# Interface edits in a nanobody against a trypsin-like peptidase domain

Target, a trypsin-like peptidase domain-containing protein from Gammaproteobacteria: IGRAAPAVVNVYNRGLNTNSHNQLEIRTLGSGVIMDQRGYIITNKHVINDADQIIVALQDGRVFEALLVGSDSLTDLAVLKINATGGLPTSPIN

Starting nanobody (VHH): QVQLVESGGGLVQAGGSLRLSCAASGSINPLFLMGWYRQAPGKQRELVAAILLGGKTKYADSVKGRFTLSRDNAKNTVYLQMNSLKPEDTAVYYCNVDDGRDYWGQGTQVTVSS

Computed backbone of the complex, before any changes:
């Protein structure tokens, strides 16, 4: 089964930089996948470039601030970590 | 739909203080960002102060040291303490919150007289 939809998350890159008109810059939004119950998530590096805050939103409505663990420009991949207190969707079948 | 209730504006003499508050309701997510913009007549709306979910803040240069932004995440409420007010602070102040989409308050007038 290729169903991984519950493990797919929204990844927000929110910054506090302002443009020349003193307005906050437009944020970047992308997707990621929860890799395991420890809270590691894979996403694209370009989604989290220059972030002041990385936010991960699960399909069940829970939202977490994420730590950038590492990234690689060549593959355009990044690994994030969230600290969840409940179970995480990491399987194609729940 | 997120709804915003702003309060605390009014008329104040230069050198005085006001405290704005903005309570957000109706979001099923934490608010990633809360803050205030202002717009004076004939000018573009500009950032006054913003605070991220994790507590990191940004202030406009013109208000640093005079304004303090804080948030109460349990109440989804943001506060702007405005001290040492100047006539150039006169504007409509708009609450702004972000839960993945931007929401704006109706605005509250702050008027600083000399």
């Amino acid at each position: 089964i290729g169903r991984a939809a519950p493990a797919v998350v929204n990844v927000y890159n929110r910054g506090l930089n302002t443009n020349s008109h003193n307005q906050l810059e437009i944020r970047t939004l992308g997707s990621g996948v929860i890799m395991d119950q420890r809270g590691y998530i894979i996403t694209n590096k370009h989604v989290i470039n220059d972030a002041d805050q990385i936010i991960v939103a699960l399909q069940d409505g829970r939202v977490f601030e994420a730590l950038l663990v590492g990234s690689d420009s060549l593959t355009d991949l990044a690994v994030l970590k969230i600290n969840a207190t409940g179970g995480l969707p990491t399987s194609p079948i729940n | 739909q997120v709804q915003l209730v702003e309060s605390g504006g009014g008329l104040v003499q230069a050198g005085g203080s006001l405290r704005l508050s903005c309570a957000a309701s109706g979001s099923i997510n934490p608010l990633f960002l809360m803050g205030w913009y202002r717009q004076a007549p004939g000018k573009q709306r500009e950032l006054v102060a913003a605070i991220l979910l994790g507590g990191k803040t940004k202030y406009a240069d013109s208000v640093k040291g005079r304004f303090t932004l804080s948030r109460d995440n349990a109440k989804n409420t943001v506060y702007l303490q405005m001290n040492s007010l100047k006539p150039e602070d006169t504007a409509v102040y708009y609450c702004n919150v972000d839960d993945g989409r931007d929401y704006w308050g109706q605005g509250t007038q702050v008027t600083v007289s000399s």

The site spans a surface of β-strands and an adjoining loop. In the starting design, the binder's CDR1 covers target I55, V63 and R14, CDR2 lies against target L16 and D52, and CDR3 reaches target R14 and R27. The binder's framework runs along the target loop from H21 to L24.

Numbering is sequential along each chain and follows no antibody scheme. Residues belong to the binder unless marked as the target's. All structures and outcomes here are computed predictions, plausible but untested by experiment.

## Candidate 1: T57M

T57, in CDR2, only grazes target L16. With methionine in its place, the candidate ranks far lower than the starting design, which remains the running best. The model cannot place the edited binder reliably, and the marginal original contact does not explain so large a drop.

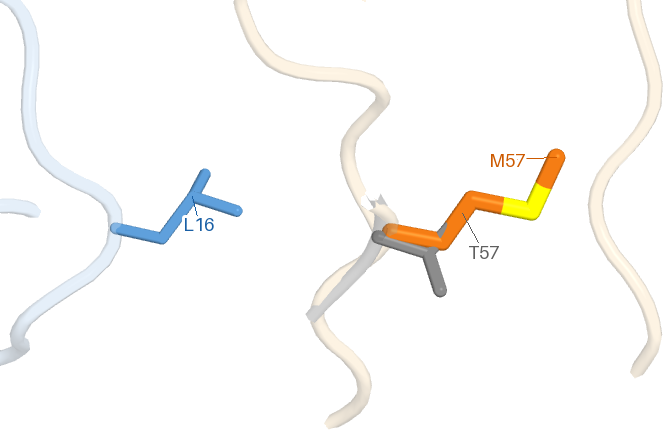
T57M beside target L16, superimposed on the earlier pose, with the old side chain in gray, the new one in orange and target residues in blue. Each close-up shows one of several predicted models, with close polar atoms joined by dashes; the discussion ignores those that don't recur across predictions.

## Candidate 2: L53A

This edit shortens CDR2 residue L53, which has only slight contact with target Q53. It is expected to reduce affinity sharply and is dropped. No dependable binding arrangement emerges. The leucine may support the shape of CDR2, since its direct contact seems too small to account for the loss.

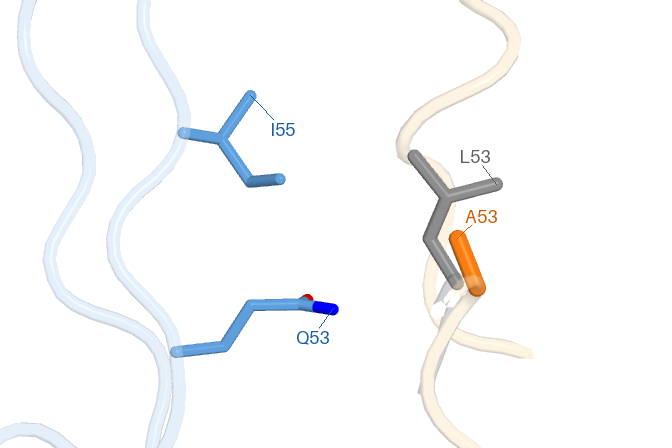
L53A near target Q53 and I55, overlaid on the earlier pose.

## Candidate 3: T57M and G100Y

The methionine edit beside target L16 is paired with a tyrosine at G100, a CDR3 residue whose backbone hydrogen-bonds to target R27. The pair ranks far lower than the running best, and its placement is uncertain. Because T57M alone causes a large drop in this background, the result says little about the tyrosine.

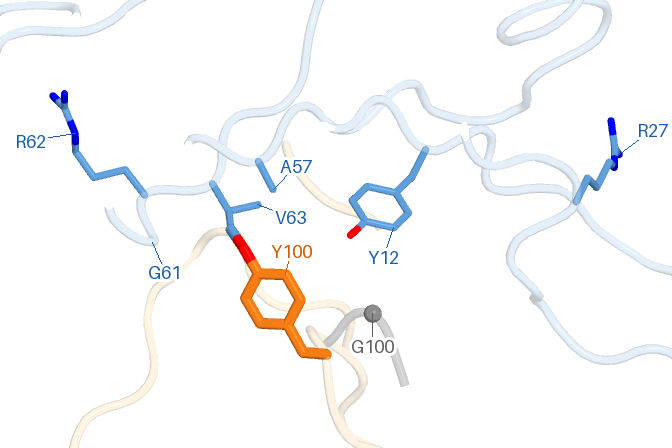
G100Y with target Y12, R27, A57 and V63.

## Candidate 4: L52N and G100I

L52, in CDR2, rests against target R14, L16 and D52 and becomes asparagine. G100, with its backbone bond to target R27, becomes isoleucine. A large reduction in affinity is expected, so the starting design stays.

The model finds no convincing complex. Polar asparagine may be a poor partner for target L16, and β-branched isoleucine may restrict a backbone that glycine leaves flexible, but the effects cannot be separated.

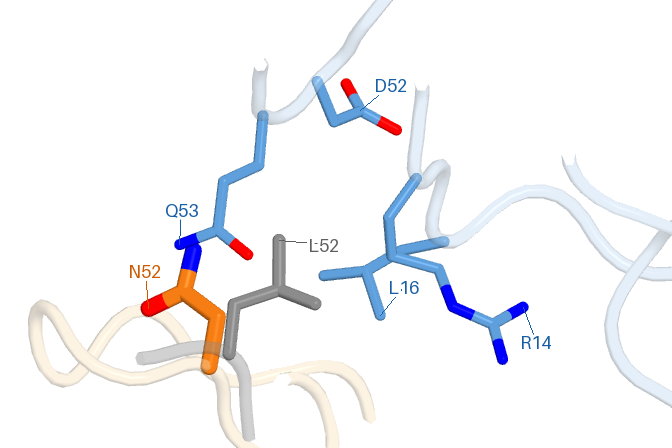
L52N among target R14, L16, D52 and Q53, overlaid on the earlier pose.

## Candidate 5: I28T, F32L and G100Y

In CDR1, I28 has no persistent target contact, while F32 lies on target I55 and V63. Their edits accompany G100Y, at the position whose backbone bonds to target R27. The candidate ranks higher and becomes the running best, carrying all three edits forward.

Y100 hydrogen-bonds to target Y12 and settles against target Y12, A57 and V63. L32 still meets target I55, and its backbone now bonds to target Q53. T28 remains without a lasting partner. Elsewhere, E46 gains a hydrogen bond to target N22 and L53 reaches target E65, while Y37 loses its bond to the backbone of target L24 and L52 leaves target R14.

The tyrosine plausibly helps by covering a largely nonpolar patch that glycine cannot reach, although this candidate alone cannot assign the gain to any one edit.

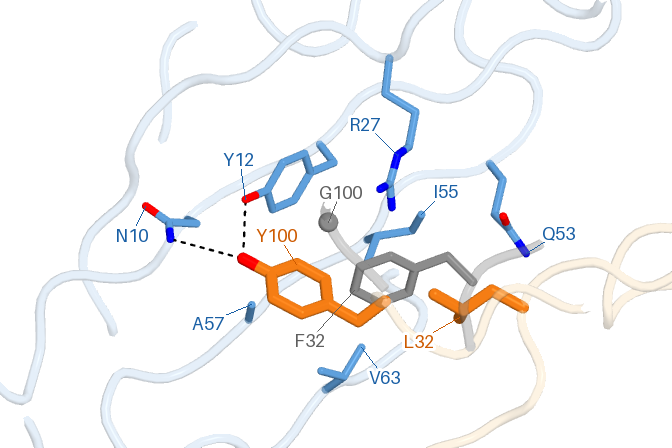
F32L and G100Y with target Y12, Q53, I55, A57 and V63.

## Candidate 6: P30I

P30, in CDR1, sits against target V63. The isoleucine variant ranks lower and is set aside.

I30 only brushes target V63, and Y100 loses its hydrogen bond to target Y12. Bonds return between Y37 and the backbone of target L24 and between the Y100 backbone and target R27, but evidently do not compensate. Proline's rigid ring may hold CDR1 in a shape that suits the strands.

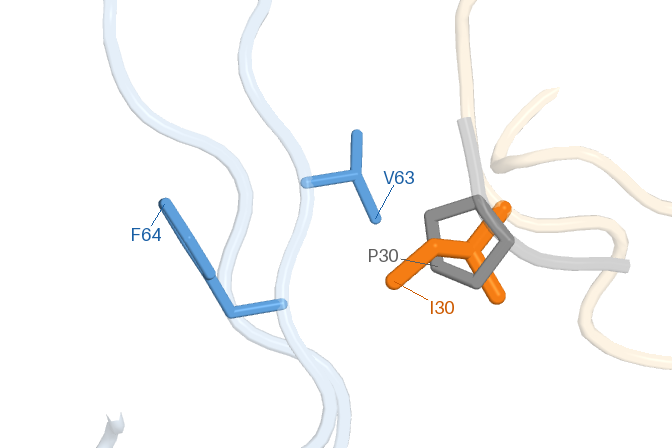
P30I next to target V63 and F64.

## Candidate 7: Y100A

This edit removes the ring that covers target Y12, A57 and V63 and hydrogen-bonds to the first of them. It is expected to reduce affinity, and the running best keeps its tyrosine.

A100 retains contact with target Y12 alone. L53 also leaves target E65, although Y37 regains its bond to the backbone of target L24. As a single edit, this shows that the tyrosine side chain contributes in the model, probably by spanning a patch too wide for a methyl group.

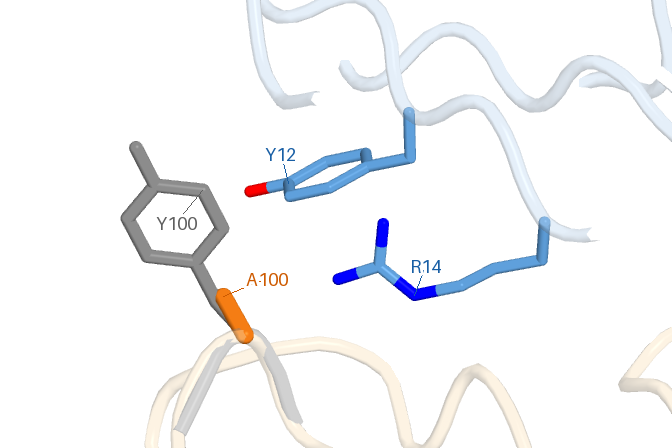
Y100A near target Y12 and R14, with the previous binder overlaid on the new pose.

## Candidate 8: L52W and Y100W

Tryptophan replaces both L52, which contacts target L16, D52 and Q53, and Y100, which covers target Y12, A57 and V63. The candidate ranks far lower and is discarded. It has no reliable modelled position on the target. The indole ring may be too bulky at either site or at both.

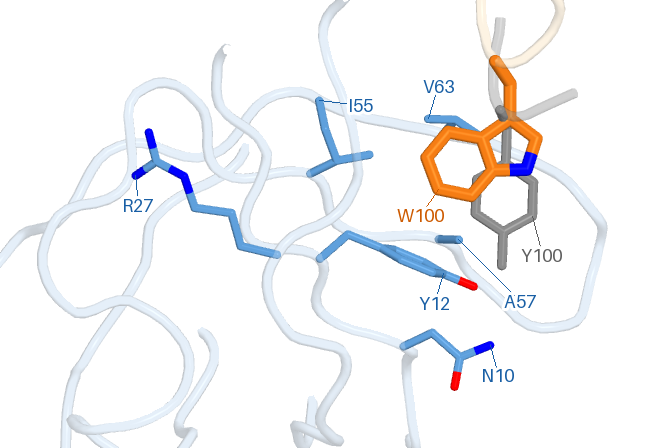
Y100W with target Y12, I55, A57 and V63.

## Candidate 9: L33D, L53Q and D98T

L33 in CDR1 leans on target R14, L53 in CDR2 meets target E65, and D98 in CDR3 forms a salt bridge with target R14. Editing all three is expected to reduce affinity greatly, and none of the edits is kept.

The complex is too uncertain to show new contacts. Aspartate might seem a natural partner for arginine, but position 33 may instead need to cover the hydrocarbon stem of target R14. The other edits could also contribute.

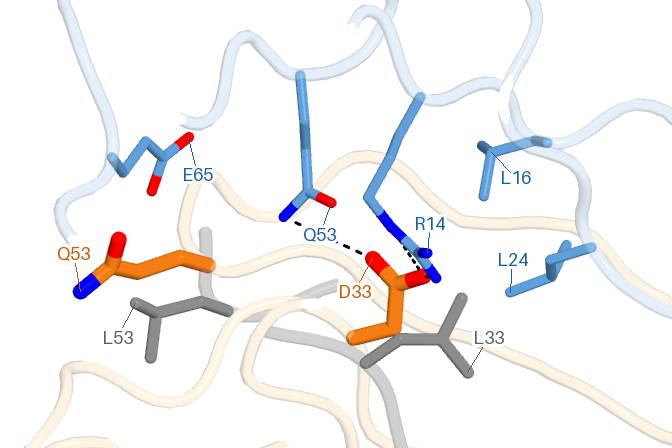
L33D and L53Q with target R14, L24, Q53 and E65.

## Candidate 10: G54S and D98A

G54, in CDR2, lightly touches target E65, and D98 holds the salt bridge to target R14. Together, serine and alanine at these positions are expected to enhance affinity, and both enter the running best.

S54 has no lasting target contact and A98 only skims target R14, but the backbone of neighbouring D99 now hydrogen-bonds to that arginine. N29 gains a bond to the backbone of target G61 and contact with target R62. The L53 contact with target E65 and the Y100 bond to target Y12 disappear.

The benefit therefore seems indirect, perhaps a resettling of the loops, and cannot be credited to either edit alone. A salt bridge can be worth little once the cost of stripping water from its charges is paid.

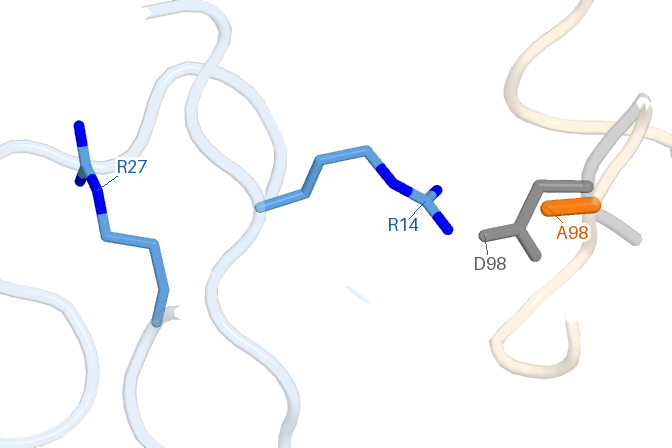
D98A beside target R14 and R27.

## Candidate 11: L32F and Y100L

L32, which lies against target I55 and E65 and bonds through its backbone to target Q53, reverts to phenylalanine. Y100, over target Y12, A57 and V63, becomes leucine. This combination ranks lower and is not retained.

F32 adds side-chain contact with target Q53 and V63, whereas L100 no longer reaches target A57. N29 loses its bonds to the backbone of target G61 and V63 and its contact with target R62. Either the larger residue at 32 or the smaller one at 100 may shift CDR1.

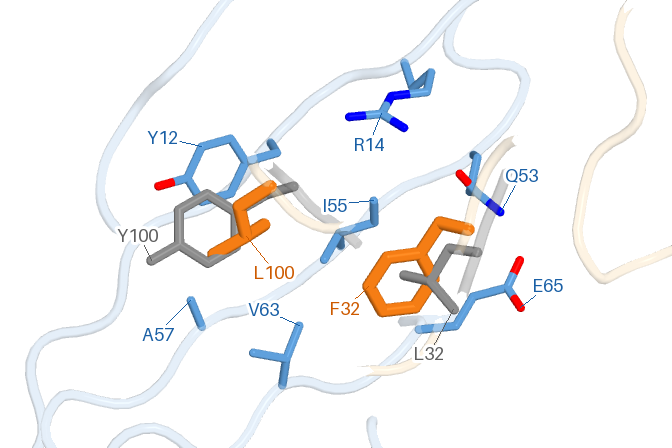
L32F and Y100L with target Y12, Q53, I55, A57, V63 and E65.

## Candidate 12: L33Y

L33 contacts target R14 and L24. With tyrosine there, the ranking is essentially unchanged, and the running best keeps leucine. Y33 meets the same partners, while framework L47 loses contact with target T18. The position appears to accept a larger side chain that still offers nonpolar surface.

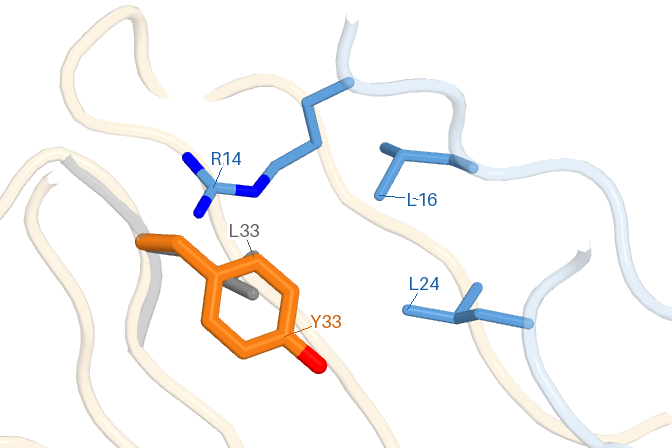
L33Y with target R14, L16 and L24.

## Candidate 13: L52A and Y100M

Alanine replaces L52 against target L16, D52 and Q53, and methionine replaces Y100 against target Y12, A57 and V63. The expected reduction in affinity is large, so neither edit is kept.

The model settles on no trustworthy arrangement. Alanine may leave a gap beside target L16, and flexible methionine may substitute poorly for a flat ring. As with the earlier L52 variants, a simultaneous edit at position 100 obscures the cause.

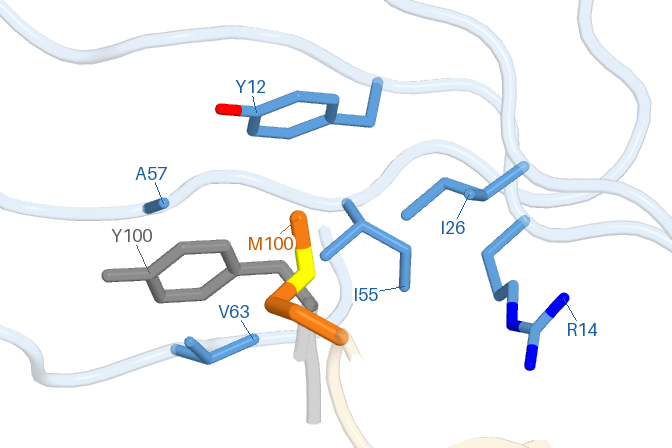
Y100M with target Y12, I55, A57 and V63.

## Candidate 14: L32F and D99E

Phenylalanine again replaces L32 over target I55 and E65. The accompanying edit lengthens D99, which touches target V63 and bonds through its backbone to target R14. The candidate ranks lower, leaving the running best in place.

F32 spreads onto target Q53, V63 and F64, but E99 loses the backbone bond and only grazes target R14 and I55. The loss in CDR3 may outweigh the added contact, or the phenylalanine may itself fit less well.

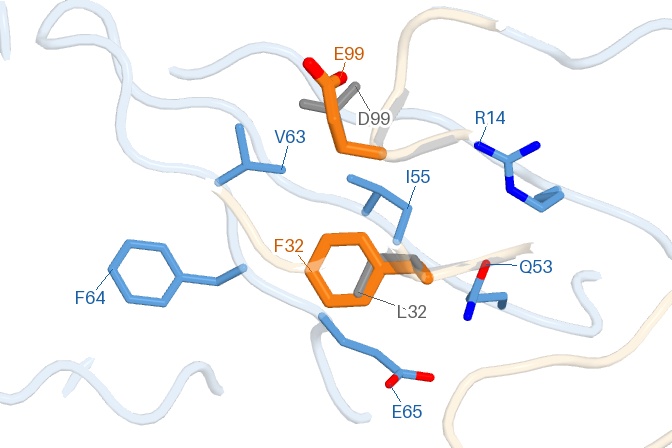
L32F and D99E with target R14, Q53, I55, V63, F64 and E65.

## Candidate 15: N29D and L32M

N29 hydrogen-bonds to the backbone of target G61 and V63 and rests on target R62 and V63, while L32 covers target I55 and E65. Aspartate and methionine at these CDR1 positions are expected to reduce affinity and are dropped.

M32 extends to target V63 and F64, but D29 loses the hydrogen bonds and keeps only faint contact. A likely reason is that asparagine's amide can donate a hydrogen bond to a backbone carbonyl, whereas charged aspartate cannot. A cost from the methionine remains possible.

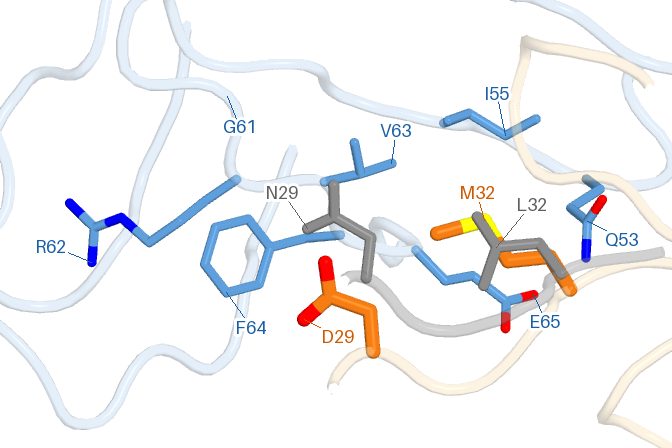
N29D and L32M with target Q53, I55, G61, R62, V63 and F64.

## Candidate 16: P30Q, L33G and Y100F

In the running best, P30 just brushes target V63, L33 lies on target R14 and L24, and Y100 covers target Y12, A57 and V63. With all three edited, the candidate ranks far lower and is discarded.

Neither Q30 nor G33 holds a target contact, and N29 loses its bonds to the target backbone and its contact with target R62. F100 still covers target Y12 and V63 and adds target I55, while L53 regains target E65. The damage appears concentrated in CDR1, where removing proline and introducing glycine could loosen the loop, though no edit is isolated.

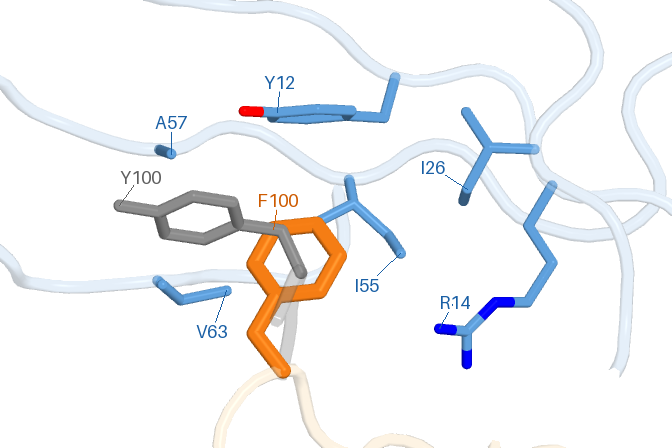
Y100F with target Y12, I55, A57 and V63.

## Candidate 17: T57M

T57 still makes only glancing contact with target L16, and methionine is now introduced into the current running best. The candidate ranks higher, and the edit is kept.

M57 itself touches target L16 just as lightly. The gains lie elsewhere, as framework Q44 hydrogen-bonds to target H21 and Y100 extends onto target I55. A small shift in the binder's seating may be responsible, but the contacts do not explain why the same edit fares so poorly in the starting design.

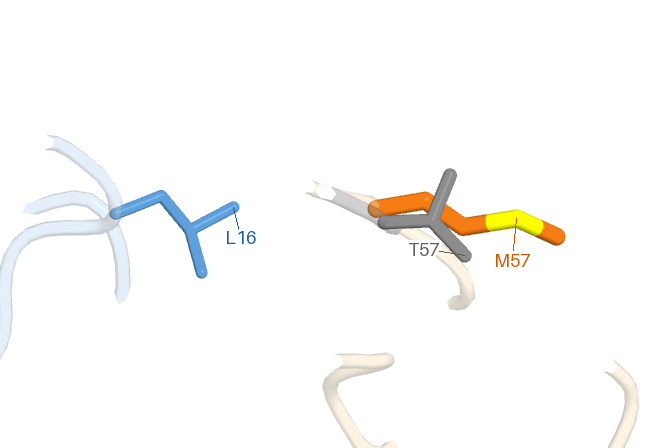
T57M beside target L16.

## The resulting design

Candidate 17 is the best overall. It carries I28T, F32L, G54S, T57M, D98A and G100Y, ranks far higher than the starting design, and has a confidently predicted interface.

Final sequence: QVQLVESGGGLVQAGGSLRLSCAASGSTNPLLLMGWYRQAPGKQRELVAAILLSGKMKYADSVKGRFTLSRDNAKNTVYLQMNSLKPEDTAVYYCNVADYRDYWGQGTQVTVSS

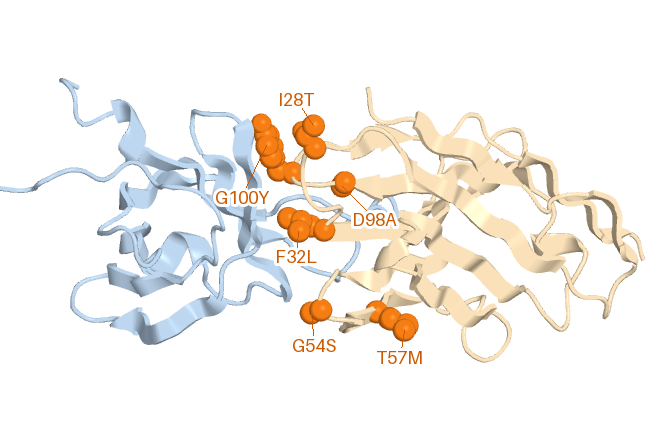
The whole final complex, with the target in pale blue, the binder in pale orange and side chains that differ from the start as orange spheres.

## What the predictions favor at this site

On the strands, the predictions favor tyrosine at position 100, spread across target Y12, I55, A57 and V63. It outranks alanine directly, and its coverage seems more important than its hydrogen bond, which the final design lacks. They also favor an amide at 29 for bonding to the target backbone, proline at 30, and aspartate at 99, whose backbone engages target R14. Leucine suffices at 32: phenylalanine and methionine touch more of the target, but the combinations that introduce them rank lower.

Toward the target loop, position 33 appears to need a substantial side chain with nonpolar surface, either leucine or tyrosine, against target R14 and L24. Leucine at 52 joins K56 and K58 around target L16. Framework residues Y37, Q44, R45 and L47 hold target H21 to L24, largely through hydrogen bonds involving backbone atoms, although no edit tests them.

The predictions argue against truncating L53 in the starting design and, on evidence from combined edits only, against replacing L52, placing aspartate at 29 or 33, or placing glycine at 33. They do not require a salt bridge from position 98. Finally, they favor judging peripheral edits such as T57M in the current background, because their predicted effect can reverse as the rest of the binder changes.